# Swapping side chains on a nanobody against a predicted bacterial peroxiredoxin

## The starting design

The starting design was a nanobody modelled against a bacterial protein annotated as a probable peroxiredoxin, or possibly one domain of it. All structures and binding effects here were computed rather than measured, so they may be mistaken. Residues are numbered sequentially along each chain, not by an antibody scheme.

Target: MENSVQKLAIVSSRGHDDERATVAWTIANAGVASGQQVTMFLVSSAIDTVRKGAADNVRMNPFDPPMGELIATFLENGGRILACPPCAKVRGYTETDLVDGVEIVGSPALHALIKDGAATLSF

Starting nanobody: QVQLVESGGGLVQAGDSLRLSCAASGRTSEIRAMAWFRQAPGKEREFVAAIYLRLGIPYYADSVRGRFTISKDNAKNTVNLRMNSLKSEDTAIYYCAASTSRVMYDVEDESYYDYWGQGTQVTVSS

This is the structural model for those sequences.
Amino acid sequence: MENSVQKLAIVSSRGHDDERATVAWTIANAGVASGQQVTMFLVSSAIDTVRKGAADNVRMNPFDPPMGELIATFLENGGRILACPPCAKVRGYTETDLVDGVEIVGSPALHALIKDGAATLSF
Amino acid sequence: QVQLVESGGGLVQAGDSLRLSCAASGRTSEIRAMAWFRQAPGKEREFVAAIYLRLGIPYYADSVRGRFTISKDNAKNTVNLRMNSLKSEDTAIYYCAASTSRVMYDVEDESYYDYWGQGTQVTVSS
Repeated sequence: MENSVQKLAIVSSRGHDDERATVAWTIANAGVASGQQVTMFLVSSAIDTVRKGAADNVRMNPFDPPMGELIATFLENGGRILACPPCAKVRGYTETDLVDGVEIVGSPALHALIKDGAATLSF
Repeated sequence: QVQLVESGGGLVQAGDSLRLSCAASGRTSEIRAMAWFRQAPGKEREFVAAIYLRLGIPYYADSVRGRFTISKDNAKNTVNLRMNSLKSEDTAIYYCAASTSRVMYDVEDESYYDYWGQGTQVTVSS
């Protein structure tokens, strides 16, 4: 069943001070809602958005939900979040510092998804 | 604290299929990835396939992509390797390996795996 589902891999690099991070999470949630298997691969500043508590009160405008809500909804509905290991190491993050459900997994997992036919977007 | 037992090896003809299983026991909740490696006579042990257990994402060596499928069975704490279109060069002892590392940087690297099975022989005759 999952092999027939459209896969979407999103590489996001923006932190919670950039509206494009909110756009990435919004598109990711829409992808899950449309029946796609969506994976967020977080690099650079984007990994900060999934540190526990970091995004809870982040709003880039008053009409968006808080970014923490977008992330929680994404995970709750079956979205997958991968965090870049060197990016976590530079910041001193271990798995326990990150929102439950985030996996610290290198780019081979991203490339495996691409080789398995995932469409790709980047932010 | 983790034990791995492979099964399903045997002698088959080129073009046949075979399924290997790796049953994990012990502190299995801490396992984050499982893999298959193989060693042919006179050669170095080489990576075959891995699966990121919590994510369900499989990863393959180029030589087996499209022919082999790695999958997990959560109910039985097992990982299976379905091997289709077998070739004589697939002849090897196949080893199951597991890692409890919470950071999986390079799943092809033998040093990433802390636990190893005894191996099961696969022989493909032409």

The nanobody sat across a patch of strands and helices. In its CDR2 loop, Y52, L55, I57 and Y59 covered a largely nonpolar surface including target L82, V105, P108, A109 and L113. In CDR3, M104 made backbone-to-backbone hydrogen bonds with target I104 and G106, while V103 and Y105 rested against target P85.

Charges flanked this core. Binder R32, R54 and R102 formed salt bridges with target E95, and R54 also reached target E103. Binder framework residue D62 paired with target K115, although the like-charged binder R65 lay close by.

Each candidate was made from, and compared with, the parent sequence, meaning the leading design at that point.

## R to Y at position 54 and I to F at position 57

With these CDR2 swaps, the modelled interface deteriorated sharply, and no reliable pose emerged. Binder R54 had bridged to target E95 and E103, which neutral tyrosine cannot do, and I57 had lain against target R80 and L113. Lost charge pairing or an ill-fitting ring could have been responsible.

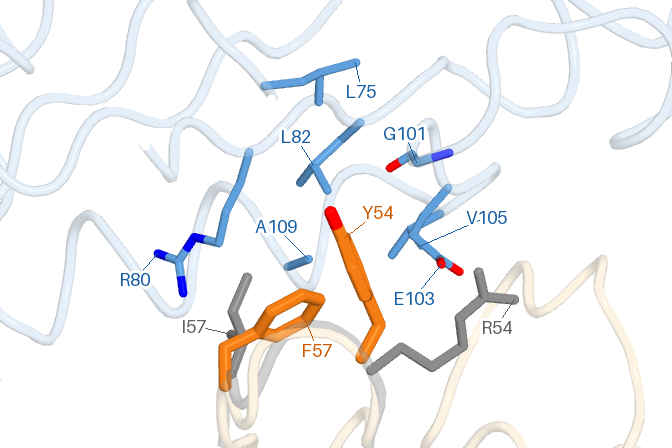
Y54 and F57 laid onto the parent's pose near target R80, L82 and E103, with old side chains gray, new ones orange and target residues blue. These views use one predicted model apiece and draw its polar contacts as dashes; the text counts only contacts that most of the models share.

## Y to I at position 105

This CDR3 swap was expected to hurt. The tyrosine had covered target P85 and P86, whereas isoleucine reached only P85. Aromatic rings stack well against proline, so the smaller, branched side chain probably offered a poorer surface.

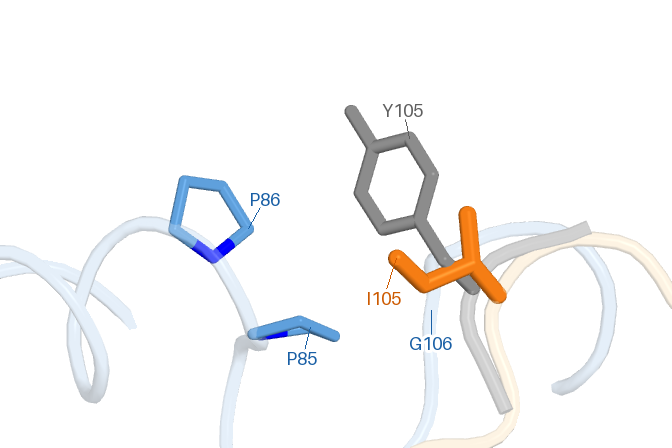
The swap of Y to I at position 105, beside target P85 and P86.

## Y to R at position 52 and L to F at position 55

Together, these swaps were expected to hurt badly, and the candidate could not be placed with confidence. Binder Y52 had touched target V105 and A109, unpromising neighbours for a charge. Binder L55 had nestled among target R80, L82 and E103, where a ring might crowd. Neither swap was tested alone.

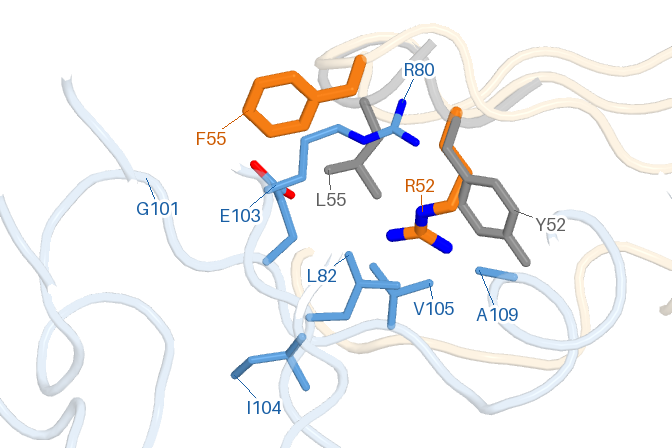
R52 and F55 laid onto the parent's pose, near target R80, L82, V105 and A109.

## G to D at position 56

The modelled interface was essentially unchanged. This CDR2 glycine had no lasting contact, and aspartate only grazed target R80, without forming a salt bridge. Binder R65 gained a hydrogen bond to the backbone of target K115, with no evident benefit. The parent sequence stayed.

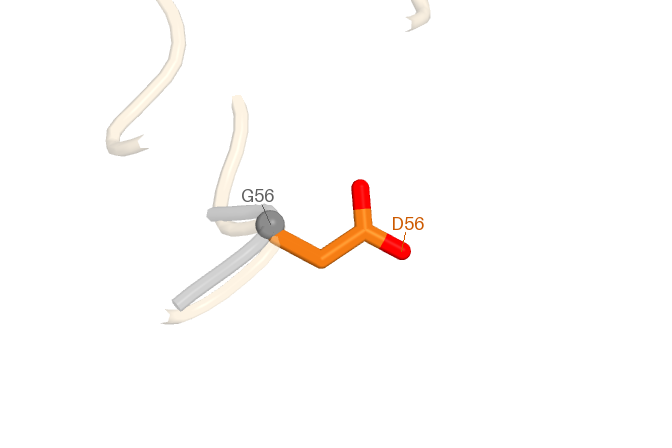
The swap of G to D at position 56, with no target residue close enough to draw.

## E to R at position 108

The modelled interface improved with this CDR3 charge reversal, and the candidate became the parent sequence. The glutamate had made no persistent contact, and arginine merely brushed target P108, so direct contacts explain little. Nearby, however, binder D106 now rested against that proline. The swap may have worked indirectly, by settling the loop.

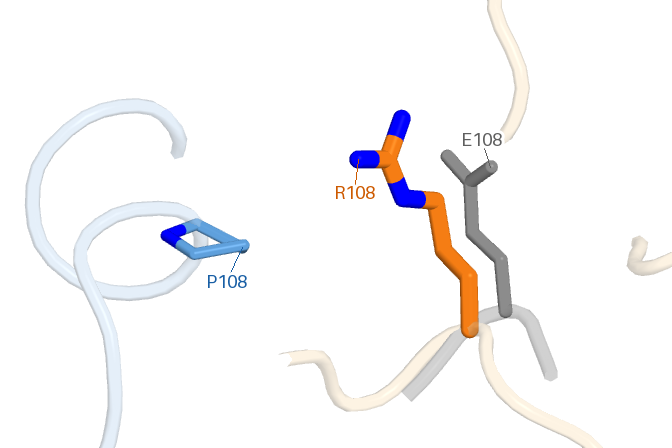
The swap of E to R at binder position 108, beside target P108.

## Y to D at position 105

Aspartate here was expected to hurt severely, and no dependable pose was found. It replaced the ring covering target P85 and P86 with a small charged group that is costly to bury. As with isoleucine, the result suggested that these prolines suit a broad, uncharged partner.

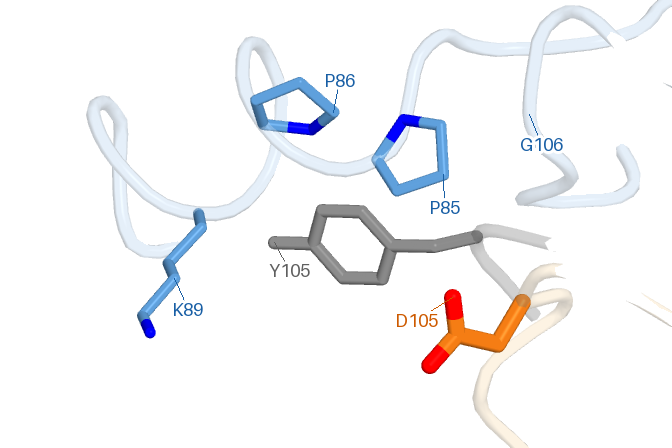
D105 laid onto the parent's pose, near target P85, P86 and K89.

## Y to F at position 52 and Y to L at position 59

This pair was expected neither to help nor to hurt, and was not kept. Binder F52 retained the contacts with target V105 and A109, L59 retained those with target P108 and A112, and binder I57 gained target L82. Nonpolar contact apparently mattered more here than either tyrosine's hydroxyl.

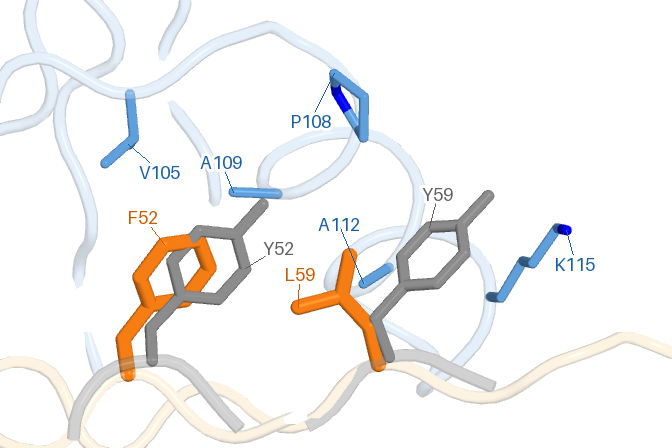
The swaps to F52 and L59, beside target V105, P108, A109 and A112.

## G to D at position 56, with R108 present

On the newer parent sequence, this swap again left the modelled interface about level and was set aside. Where glycine had no stable partner, aspartate only skimmed target R80. Merely being near an opposite charge seemed insufficient.

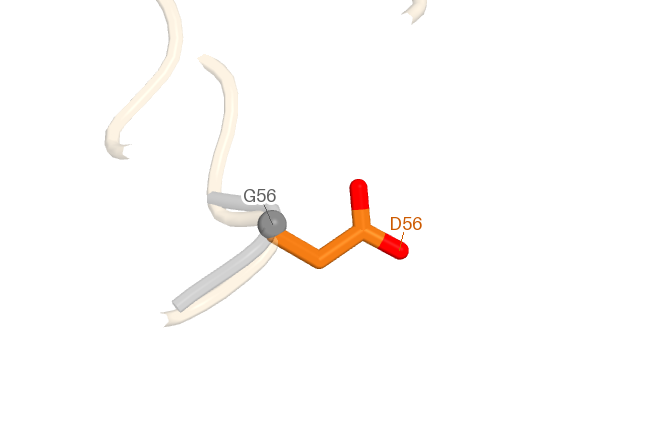
The swap of G to D at position 56, with no target residue near enough to appear.

## R to N at position 32 and Y to K at position 105

The modelled interface deteriorated greatly, leaving no trustworthy pose. In the parent sequence, R32 of CDR1 bridged to target E95 and E103, and Y105 covered target P85 and P86. Asparagine removed the charge facing the acids, while lysine put one against the prolines. Either could have caused the decline.

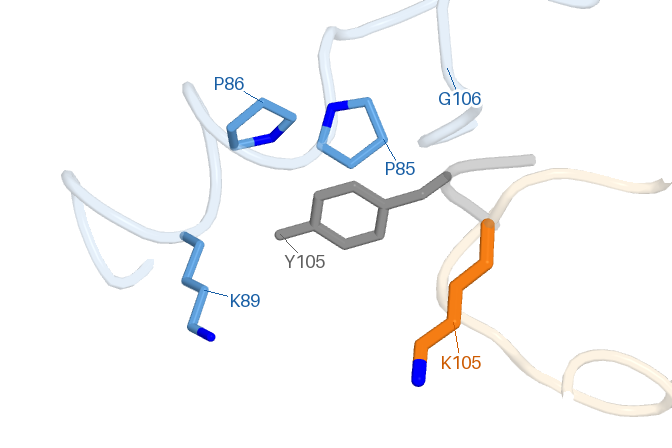
K105 laid onto the parent's pose, near target P85, P86 and K89.

## Y to L at position 52 and M to I at position 104

These swaps were expected to help, and both were carried into the new parent sequence. Binder L52 kept target V105 but gave up A109. Binder I104 preserved the backbone hydrogen bonds to target I104 and G106 and added contact with target V105. Isoleucine favors an extended backbone, which may suit this strand-like pairing.

The surroundings shifted too: binder Y59 picked up target A109, and binder I57 gained target L82 as L55 lost it. Closer nonpolar packing around target V105 was a plausible cause, but the credit belonged to the pair.

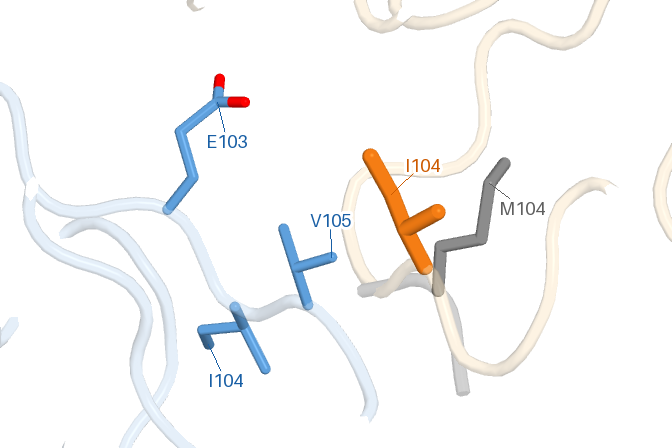
The swap of M to I at binder position 104, beside target E103, I104 and V105.

## R to E at position 54 and Y to S at position 59

A steep deterioration of the modelled interface followed. Binder E54 lost arginine's salt bridges and put a negative charge against target E103. Binder S59 only grazed target A112, where tyrosine had covered P108, A109 and A112. Binder L55 regained target L82, but repulsion and lost packing probably outweighed that.

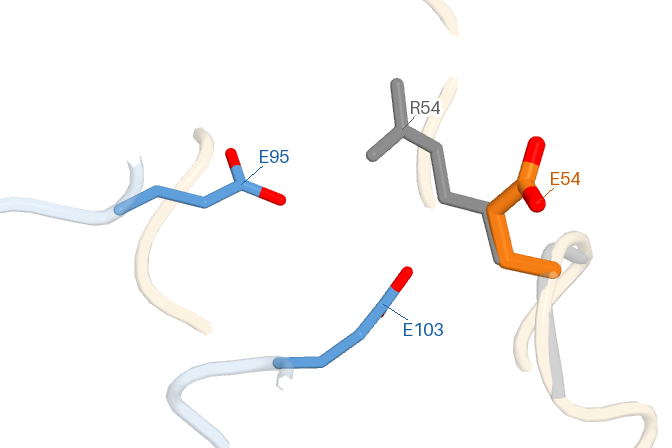
The swap of R to E at position 54, beside target E95 and E103.

## D to I at position 106

On its own, this CDR3 swap was expected to hurt greatly, and the pose became uncertain. Binder D106 had leaned against target P108, a contact that does not explain why a nonpolar replacement fared so poorly. The aspartate may have supported the loop's shape.

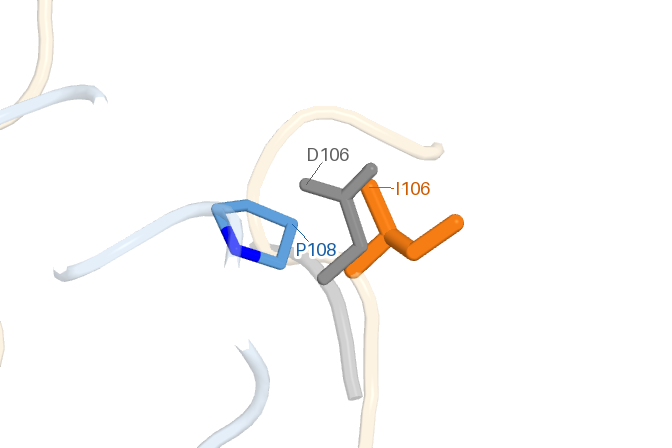
Binder I106 laid onto the parent's pose, near target P108.

## I to E at position 57 and P to M at position 58

Here the modelled interface deteriorated markedly. Binder E57 formed a salt bridge with target R80 and still touched L113, but lost isoleucine's contact with L82. Binder P58 had brushed target A112 and D116, while methionine brushed only A112. Binder Y59 also lost target P108. The new bridge apparently could not offset poorer packing, a loop deprived of proline's rigidity, or both.

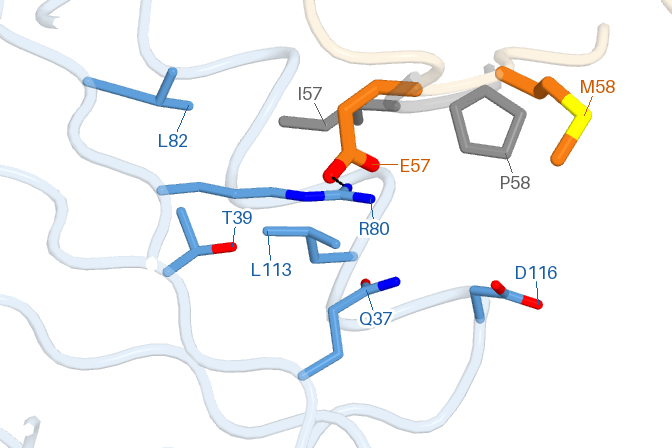
The swaps to E57 and M58, near target R80, L82, L113 and D116.

## L to K at position 55 and Y to V at position 59

This candidate's swaps were expected to hurt heavily, and its placement was unreliable. Binder L55 had lain against target R80 and E103, with a backbone hydrogen bond to R80. Lysine may have been repelled by that arginine, and valine may have been too short to replace tyrosine over target P108, A109 and A112.

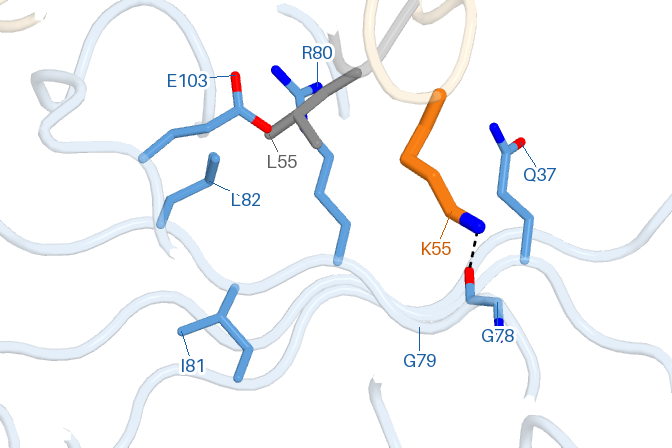
The swap of L to K at position 55, near target R80, L82 and E103.

## R to S at position 54 and Y to I at position 59

The modelled interface deteriorated drastically, with no convincing pose. Serine could not reproduce arginine's bridges to target E95 and E103, and isoleucine replaced the ring over target P108, A109 and A112. Since leucine had been tolerated at 59 in an earlier pair, the lost arginine was the likelier cause, though isoleucine's different branching could also have mattered.

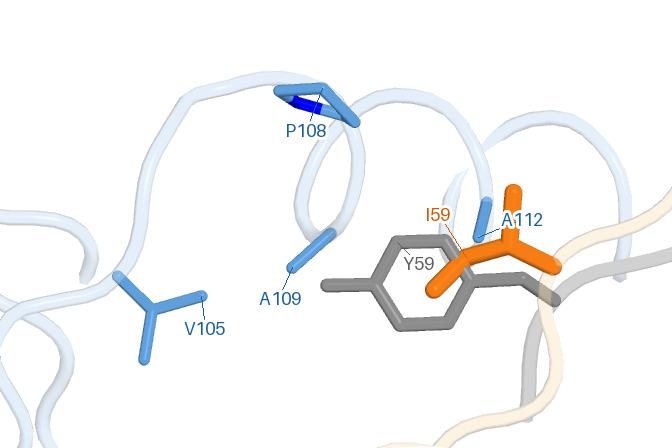
The swap of Y to I at position 59, beside target P108, A109 and A112.

## R to N at position 54 and I to Y at position 104

This combination was expected to hurt substantially. Binder N54 made a hydrogen bond to target E103 in place of arginine's salt bridges. Binder Y104 kept the backbone pairing and the contact with target V105, and added packing and a hydrogen bond with target E103. Neutral hydrogen bonds seemed a poor substitute for charge pairing, although the bulkier ring may have contributed.

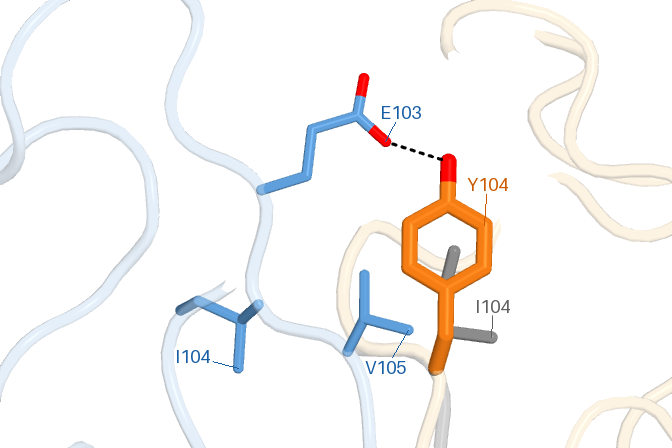
The swap of I to Y at binder position 104, beside target E103, I104 and V105.

## L to E at position 55 and Y to V at position 105

These swaps brought a large deterioration in the modelled interface, and no credible pose remained. Glutamate replaced a leucine lying against target R80 and E103, possibly repelling the latter. Valine removed the ring resting on target P85, and the similar isoleucine had already been unfavorable there.

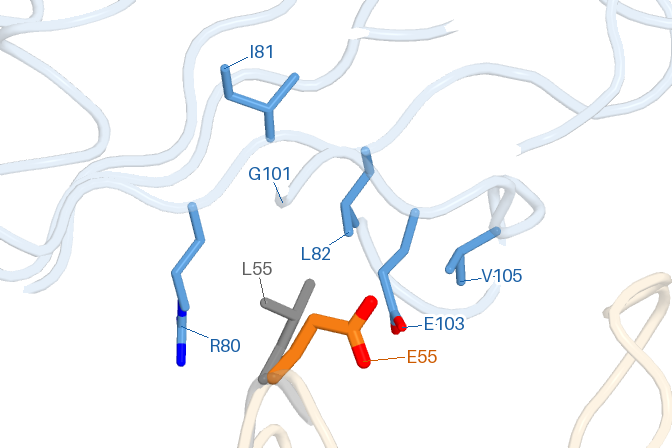
E55 laid onto the parent's pose, near target R80, L82 and E103.

## The best design

The best design carried three swaps: Y to L at position 52, M to I at position 104 and E to R at position 108. Its modelled interface was greatly improved over the start and was predicted with confidence.

Final nanobody: QVQLVESGGGLVQAGDSLRLSCAASGRTSEIRAMAWFRQAPGKEREFVAAILLRLGIPYYADSVRGRFTISKDNAKNTVNLRMNSLKSEDTAIYYCAASTSRVIYDVRDESYYDYWGQGTQVTVSS

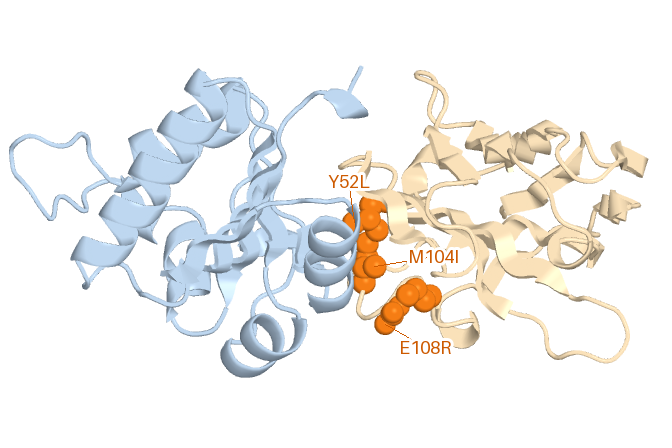
The whole final complex, with the target pale blue, the binder pale orange and the side chains that differ from the start as orange spheres.

## What this target wants from a binder

The predictions favor a nonpolar core anchored by backbone pairing. Binder position 104 pairs with target I104 and G106, and the combination of binder I104 and L52 suits target V105. Binder L55 and I57 cover the region around target R80, while tyrosine, or perhaps leucine, at 59 covers the helix bearing target P108 and A112. Binder V103 and Y105 meet target P85, with tyrosine preferred to isoleucine or aspartate at 105.

At the rim, the predictions favor arginines at binder positions 32 and 54, facing target E95 and E103. Every candidate that lost either fared much worse, though always with a second swap. Binder D106 is worth keeping, and arginine is preferred to glutamate at binder position 108, perhaps for loop shape. The bridge from binder D62 to target K115 is present in both the starting and best designs but was never tested.

The predictions argue against charge at binder position 105 and, on evidence from paired swaps only, against charges at 52, 55 and 57 or small side chains at 59. An added salt bridge or hydrogen bond is not expected to help here when it comes at the cost of nonpolar packing or existing charge pairs.